Student: The target is a bacterial DUF4258 domain-containing protein, or possibly one domain of it: MKIKFSFHAIERIKERGIEKSIIFDAIASPDKMETSSVKSDRFLFKKIYFNLQHKRDHLLIIVCEKEEDVLKVITIIDTSKISKHF

The starting binder is a nanobody, numbered sequentially rather than by an antibody scheme: QVQLVESGGGLVQAGGSLRLSCAASGSLLGILLMGWYRQAPGKQRELVAAINSRGITAYADSVKGRFTLSRDNAKNTVYLQMNSLKPEDTAVYYCNVLQSRDYWGQGTQVTVSS

This is the structural model for those sequences.
């Protein structure tokens, strides 16, 4: 399985200080998975995790697009507003 | 190498139900997603539903509440239960497996008459 990151996603990961291992875990073992009605090859992988820096649960949303043999991470969203976005 | 065998399509009246099956065989390690796409004449192929190896599902908004995707891991088979069918559900339904490559079935026709 090939997972690639867009330039934007790499920048967002660095800004948020999120380890790639957490991103791969969210893709492999999400708590919820959604798709876009407008863009049929777009997947949202949603994972609740404990954020050590903020000492609280956060929702990690990994936005991916399927491109032939590759799942490309387009961006990530990391938020403490779990019920609003889950 | 993954082979996909689809079954269960057909003609049904609006309001009726159908159950599609897709059995996967071959080299099955590392499957990320299995599911169904559909394509109506003159339209782009669209995702209907997807399921991962742990049973987490995603559905297109147009089918939520009417379609249920399930998986039998022992048989490497996914089932799409389609209830409350509408004429707009008429399409060729394709099984899809995302693994090392993107694998597609040959498609099965679903026709919903009014």
């Amino acid at each position: 399985m090939k997972i690639k990151f867009s330039f934007h996603a790499i920048e967002r990961i660095k800004e948020r200080g999120i380890e790639k291992s957490i991103i791969f875990d969210a893709i492999a073992s999400p708590d919820k998975m959604e798709t876009s009605s407008v863009k049929s090859d777009r997947f949202l992988f949603k994972k609740i995790y404990f954020n050590l820096q903020h000492k609280r649960d956060h929702l990690l949303i990994i936005v991916c697009e399927k491109e032939e043999d590759v799942l490309k991470v387009i961006t990530i969203i990391d938020t403490s507003k779990i019920s609003k976005h889950f | 190498q993954v082979q996909l065998v689809e079954s269960g399509g057909g003609l049904v009246q609006a309001g009726g139900s159908l159950r599609l099956s897709c059995a996967a065989s071959g080299s099955l390690l590392g499957i990320l997603l299995m599911g169904w796409y559909r394509q109506a004449p003159g339209k782009q192929r669209e995702l209907v539903a997807a399921i991962n190896s742990r049973g987490i599902t995603a559905y297109a908004d147009s089918v939520k509440g009417r379609f249920t995707l399930s998986r039998d891991n022992a048989k490497n088979t996914v089932y799409l239960q389609m209830n409350s069918l509408k004429p707009e559900d008429t399409a060729v339904y394709y099984c899809n497996v995302l693994q090392s490559r993107d694998y597609w079935g040959q498609g099965t026709q679903v026709t919903v008459s009014s």

Where do they meet?

Tutor: Largely on the target's strands and adjoining loops. The binder's CDR1 and CDR2 cover target Met33, with Phe43 and Lys32 alongside, while CDR3 meets target Met1, Lys66, Glu68 and Asp69. All structures and binding effects here come from prediction, not laboratory measurement.

Student: The first trial changes binder Ser53 to Gly and Leu98 to Phe. What happens?

Tutor: It scores about level with the starting design, which remains the running best. Position 53 in CDR2 has no lasting target contact either way. In CDR3, Phe98 keeps leucine's contacts with target Met1 and Lys66 and adds Val70 and Leu71, yet the pair brings no net gain.

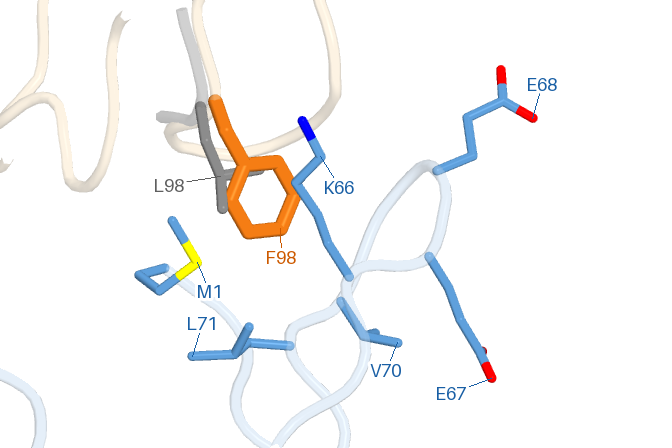
Leu98 to Phe near target Met1, Lys66, Val70 and Leu71, with the old side chain gray, the new one orange and target residues blue. Here and below, any dashes link polar atoms that lie close in one sampled model; some don't hold up in repeat predictions, and the text doesn't count them.

Student: What about Asn52 to Thr with Arg54 to Lys, both in CDR2?

Tutor: That scores above the start and becomes the running best. Asn52 only grazes the target, whereas Thr52 rests against its Pro30 and Met33. Lys54 keeps arginine's hydrogen bond to target Ser29, with less packing. Threonine's methyl group plausibly suits those nonpolar neighbors, though neither replacement is tested alone.

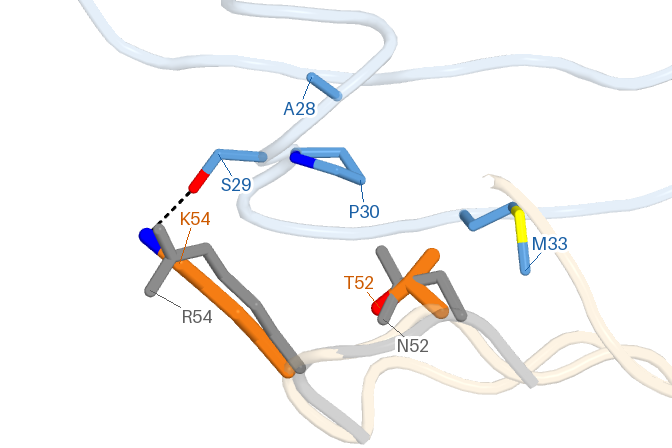
Asn52 to Thr and Arg54 to Lys beside target Ala28, Ser29, Pro30 and Met33.

Student: From there, Thr57 to Tyr and Asp102 to His?

Tutor: The pair scores far below the running best, and no reliable complex is predicted. Thr57 in CDR2 only brushes target Met33, but Asp102 in CDR3 forms a salt bridge with target Lys66. Losing that negative charge is a plausible cause, although the bulky tyrosine could contribute.

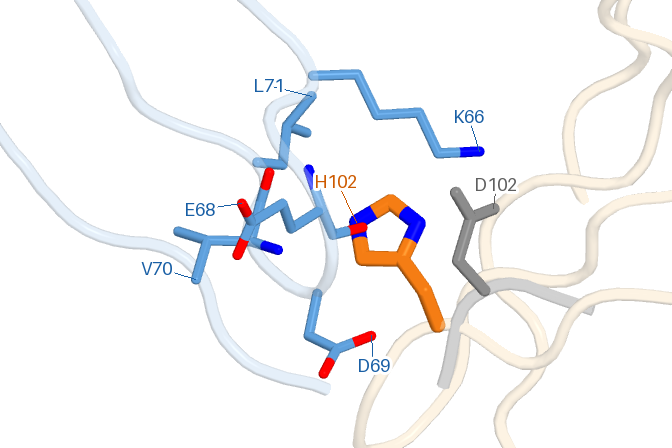
Asp102 to His near target Lys66, Glu68 and Asp69.

Student: And Ala58 to Glu, Leu98 to Glu and Arg101 to His?

Tutor: Far below the running best, with no trustworthy placement. Ala58 in CDR2 lies against target Met33 and Glu34, and Leu98 against Met1 and Lys66, while Arg101 in CDR3 skims Asp69. The glutamates may bury charge where nonpolar groups fit, and one could repel target Glu34.

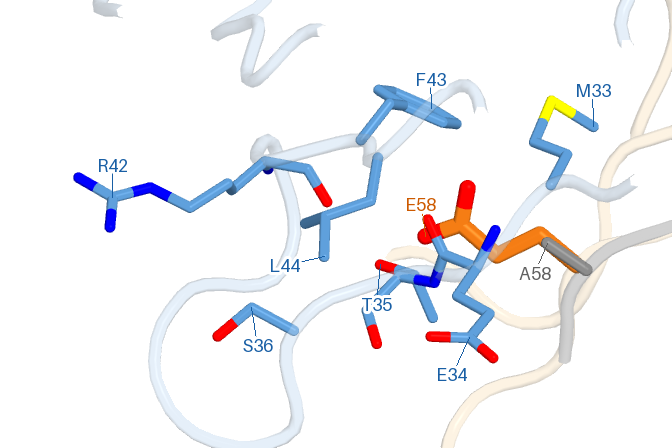
Ala58 to Glu, laid onto the earlier design's pose, near target Met33, Glu34, Thr35 and Phe43.

Student: How do Leu32 to Arg, Leu98 to Val and Arg101 to His fare?

Tutor: They score far below the running best, and the binding position is uncertain. Leu32 in CDR1 normally nestles against target Met1 and Ile27, an oily spot for a charged arginine. Valine also shortens the reach of position 98. Any of the three could be responsible.

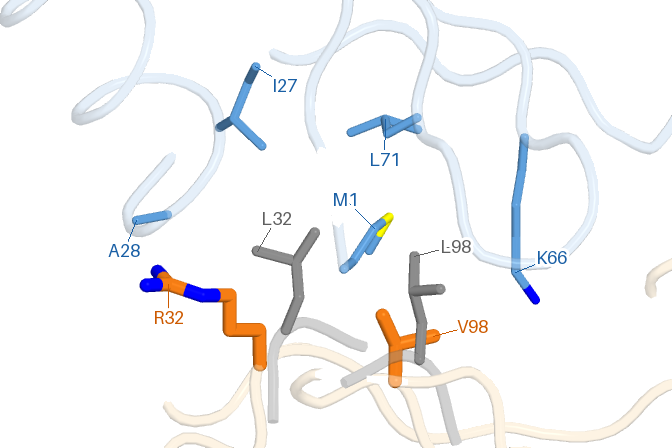
Leu98 to Val and Leu32 to Arg around target Met1, Ile27, Lys66 and Leu71.

Student: Suppose we take Leu32 to Phe, Ile51 to Val and Ala58 to Leu?

Tutor: This scores far below the running best, without a dependable complex. Ile51 in CDR2 hardly meets target Met33. The other replacements enlarge side chains already touching the target, at Met1 and Ile27 and at Met33 and Glu34, so crowding is a reasonable guess.

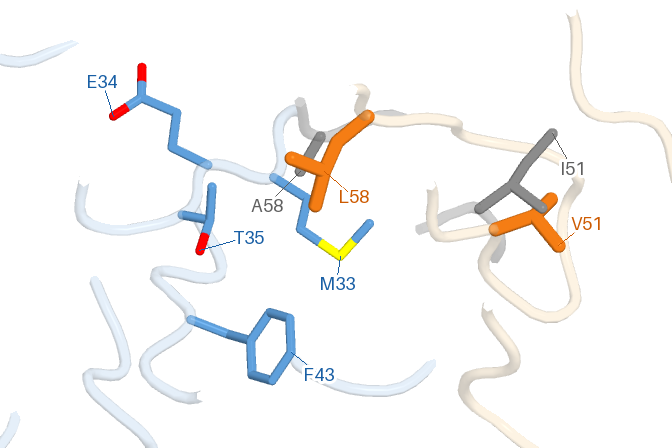
Ala58 to Leu and Ile51 to Val near target Met33, Glu34, Thr35 and Phe43.

Student: What comes of Tyr59 to Arg and Asp102 to Glu?

Tutor: They score about even with the running best and are not kept. Either residue at 59, in CDR2, only grazes target Thr35. Glu102 preserves the salt bridge to target Lys66 and the backbone hydrogen bond to Asp69, suggesting that a longer acid can do the same job.

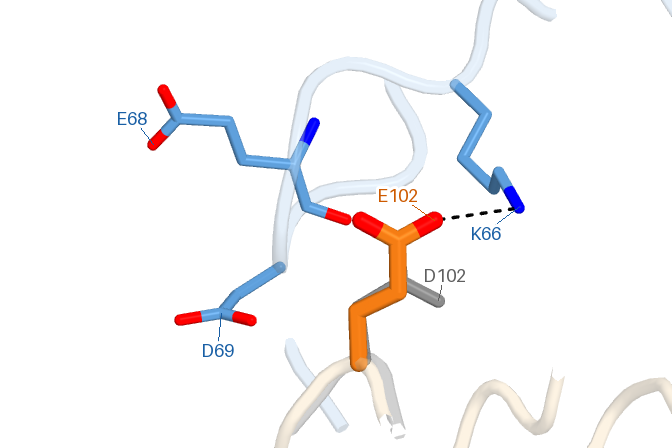
Asp102 to Glu beside target Lys66, Glu68 and Asp69.

Student: And Leu33 to Ile with Tyr59 to Asn?

Tutor: That scores far below the running best, with no convincing arrangement predicted. Leu33 in CDR1 sits against target Met33 and Phe43, while Tyr59 is peripheral. Isoleucine branches closer to the backbone and may fit that patch poorly, but Asn59 cannot be cleared.

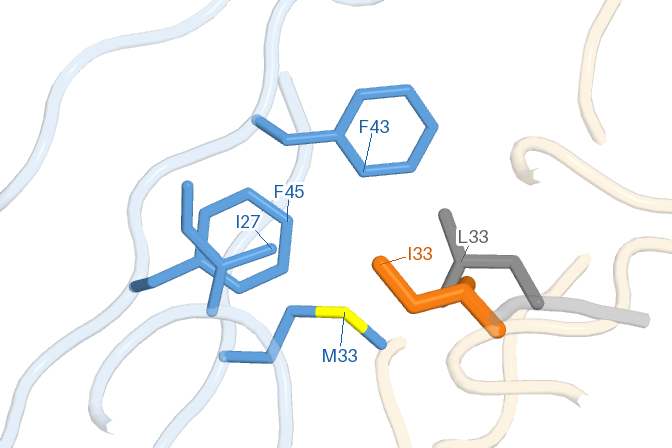
Leu33 to Ile near target Ile27, Met33, Phe43 and Phe45.

Student: What does Leu98 to Phe do by itself?

Tutor: It scores above the running best and is carried forward. The ring retains target Met1 and Lys66 and reaches Leu71, while binder Asp102 gains a backbone-to-backbone hydrogen bond with target Glu68. The larger side chain probably fills this nonpolar space better. The first trial included Gly53 and lacked Thr52 and Lys54, so either difference could explain that tie.

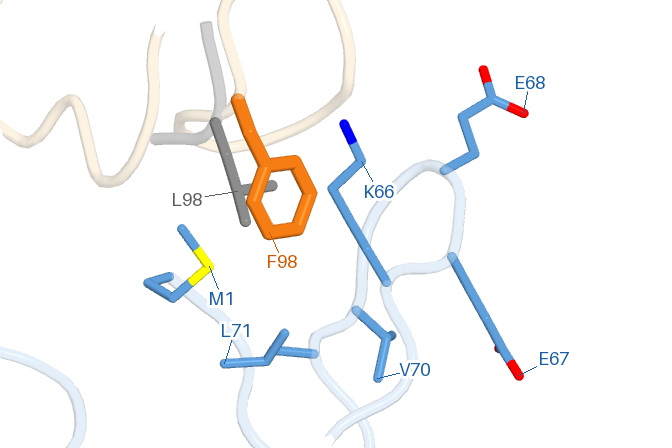
Leu98 to Phe among target Met1, Lys66, Val70 and Leu71.

Student: Then Leu33 to Val, Ala50 to Leu and Arg101 to His?

Tutor: The variant scores far below the running best and cannot be placed with confidence. Leu33 and CDR2's Ala50 both touch target Phe43, so shrinking one and enlarging the other may spoil that fit. Histidine probably also forfeits the salt bridge Arg101 now makes with target Glu68.

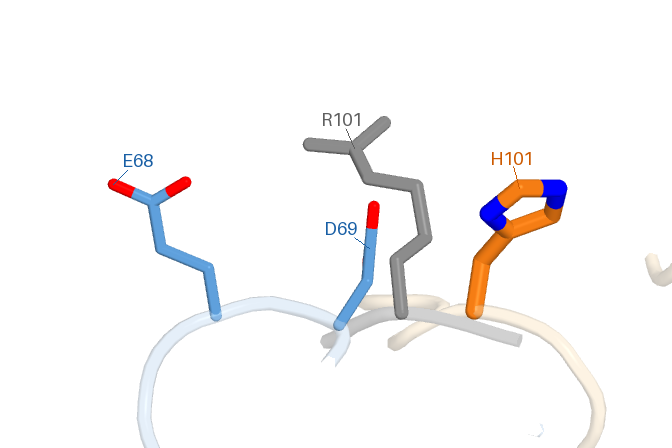
Arg101 to His near target Glu68 and Asp69.

Student: How about Gln99 to Leu, in CDR3?

Tutor: On its own, it scores far below the running best. Both side chains make only glancing contact with target Met1. Binder Phe98 picks up target Asp69, and Asp102 loses its backbone bond with target Glu68, but these small shifts do not explain so large a drop.

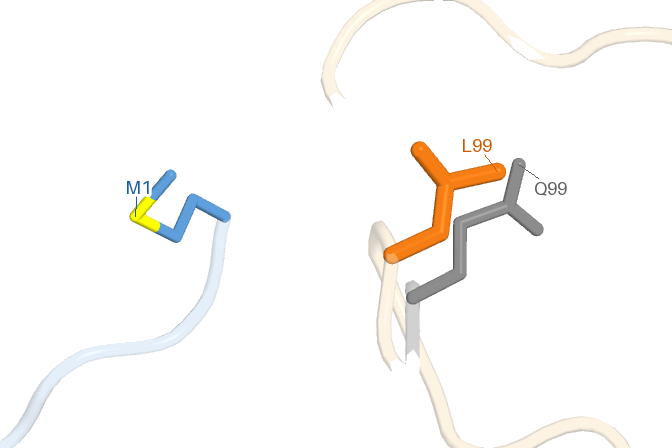
Gln99 to Leu beside target Met1.

Student: What follows from Ile51 to Val, Arg101 to Asp and Asp102 to Ser?

Tutor: They score below the running best. Val51, like isoleucine, skims target Met33. Asp101 gives up the salt bridge with target Glu68 and puts a negative charge near Asp69. Ser102 touches target Glu68 but loses the bridge to Lys66. Poorer charge matching is the likely cost, though the complex is still predicted to form.

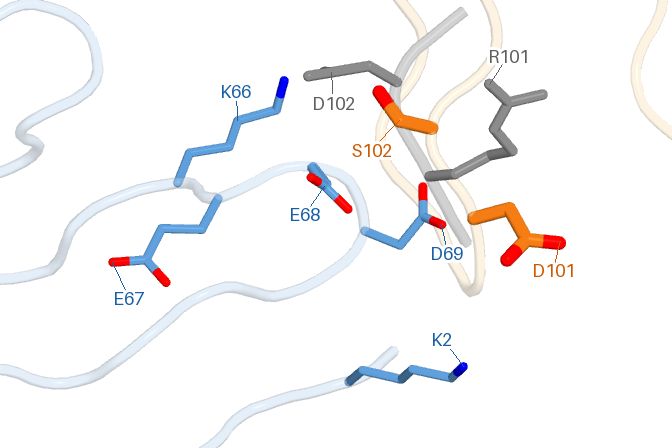
Asp102 to Ser and Arg101 to Asp near target Lys66, Glu68 and Asp69.

Student: And Leu32 to Ile with Ile56 to Thr?

Tutor: The pair scores below the running best. Ile32 keeps target Met1 but trades Ile27 for Ile3. In CDR2, Thr56 retains isoleucine's contacts with target Lys32 and Met33, touches Pro30 and hydrogen-bonds to its backbone. That new bond does not make the pair a gain.

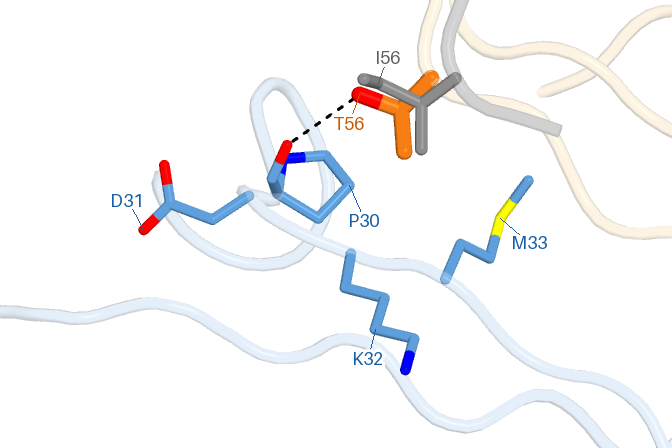
Ile56 to Thr beside target Pro30, Asp31, Lys32 and Met33.

Student: What of Ile56 to Gly, Thr57 to Ile and Asp102 to Arg?

Tutor: They score far below the running best, leaving the binder's position unresolved. Glycine removes the side chain lying against target Lys32 and Met33, and arginine puts a positive charge where Asp102 pairs with target Lys66. Both look costly, while Thr57 has little contact to lose.

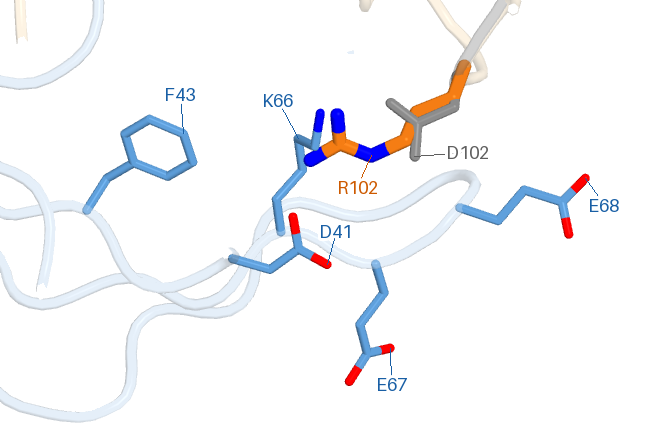
Asp102 to Arg, laid onto the earlier design's pose, near target Lys66, Glu67 and Glu68.

Student: And Leu32 to Ile alone?

Tutor: It scores below the running best. Isoleucine holds target Met1 but loses Ile27, and binder Asp102 shifts its backbone bond from target Glu68 to Asp69. Although binder Leu33 gains target Phe45, leucine's shape seems to fit position 32 better in this setting.

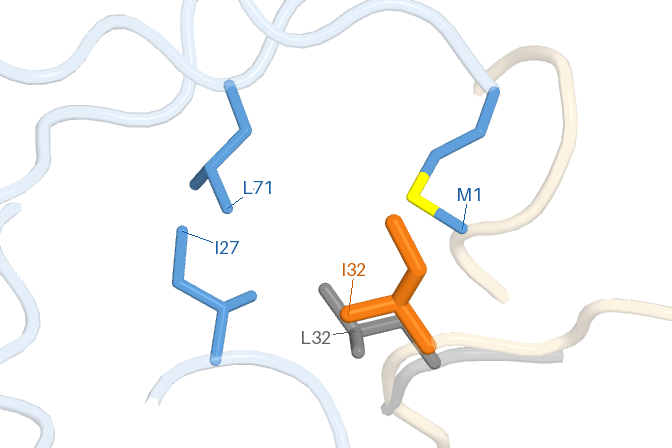
Leu32 to Ile near target Met1, Ile27 and Leu71.

Student: What about Leu32 to Ile, Ile56 to Thr and Asn96 to Gln together?

Tutor: This scores above the running best, and all three are kept. Ile32 now lies against target Lys2 and Ile3, and Thr56 again bonds to the backbone of target Pro30. The same pair scores lower without Gln96, so that CDR3 replacement makes the difference here. Oddly, Gln96 only grazes target Lys66, losing asparagine's hydrogen bond, and binder Tyr37 loses its bond to that lysine too. The binder may settle differently, but the contacts give no clear explanation.

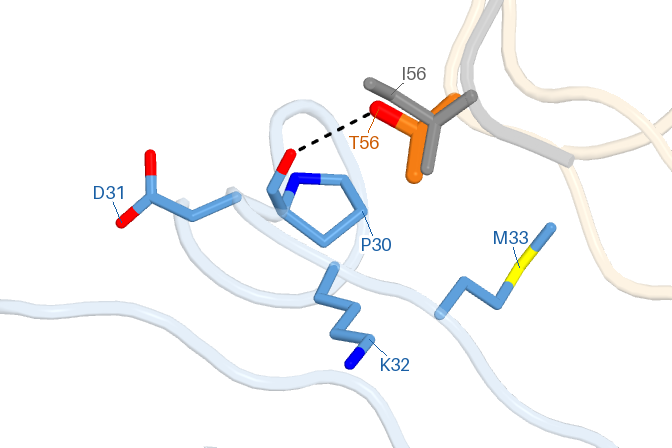
Ile56 to Thr against target Pro30, Lys32 and Met33.

Student: Which design is best overall?

Tutor: That one, which scores far above the start and has a confidently predicted interface. It carries Ile32, Thr52, Lys54, Thr56, Gln96 and Phe98: QVQLVESGGGLVQAGGSLRLSCAASGSLLGIILMGWYRQAPGKQRELVAAITSKGTTAYADSVKGRFTLSRDNAKNTVYLQMNSLKPEDTAVYYCQVFQSRDYWGQGTQVTVSS

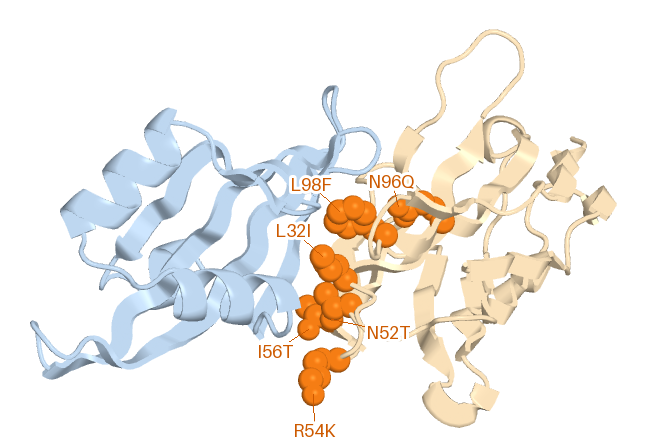
The whole final complex, with the target pale blue, the binder pale orange and side chains that differ from the start as orange spheres.

Student: So what does this target want from a binder?

Tutor: The predictions favor close nonpolar contact around target Met33, Phe43 and Phe45, supplied by binder Leu33, Leu47 and the small Ala50 and Ala58. Beside target Pro30, they favor threonine at binder position 52, introduced with Lys54. Phenylalanine suits position 98, reaching target Leu71 beside Lys66. Position 102 appears to need an acid, Asp or Glu, for target Lys66, while Arg101 complements target Glu68 or Asp69. Ile32 and Thr56 come out ahead only in company with Gln96.

Avoid leucine at 99, and isoleucine at 32 as a lone replacement. More tentatively, since the evidence comes from combined replacements, avoid bulk at 50 and 58, Ile or Val at 33, charge at 32, 58 or 98, and losing the charges at 101 and 102.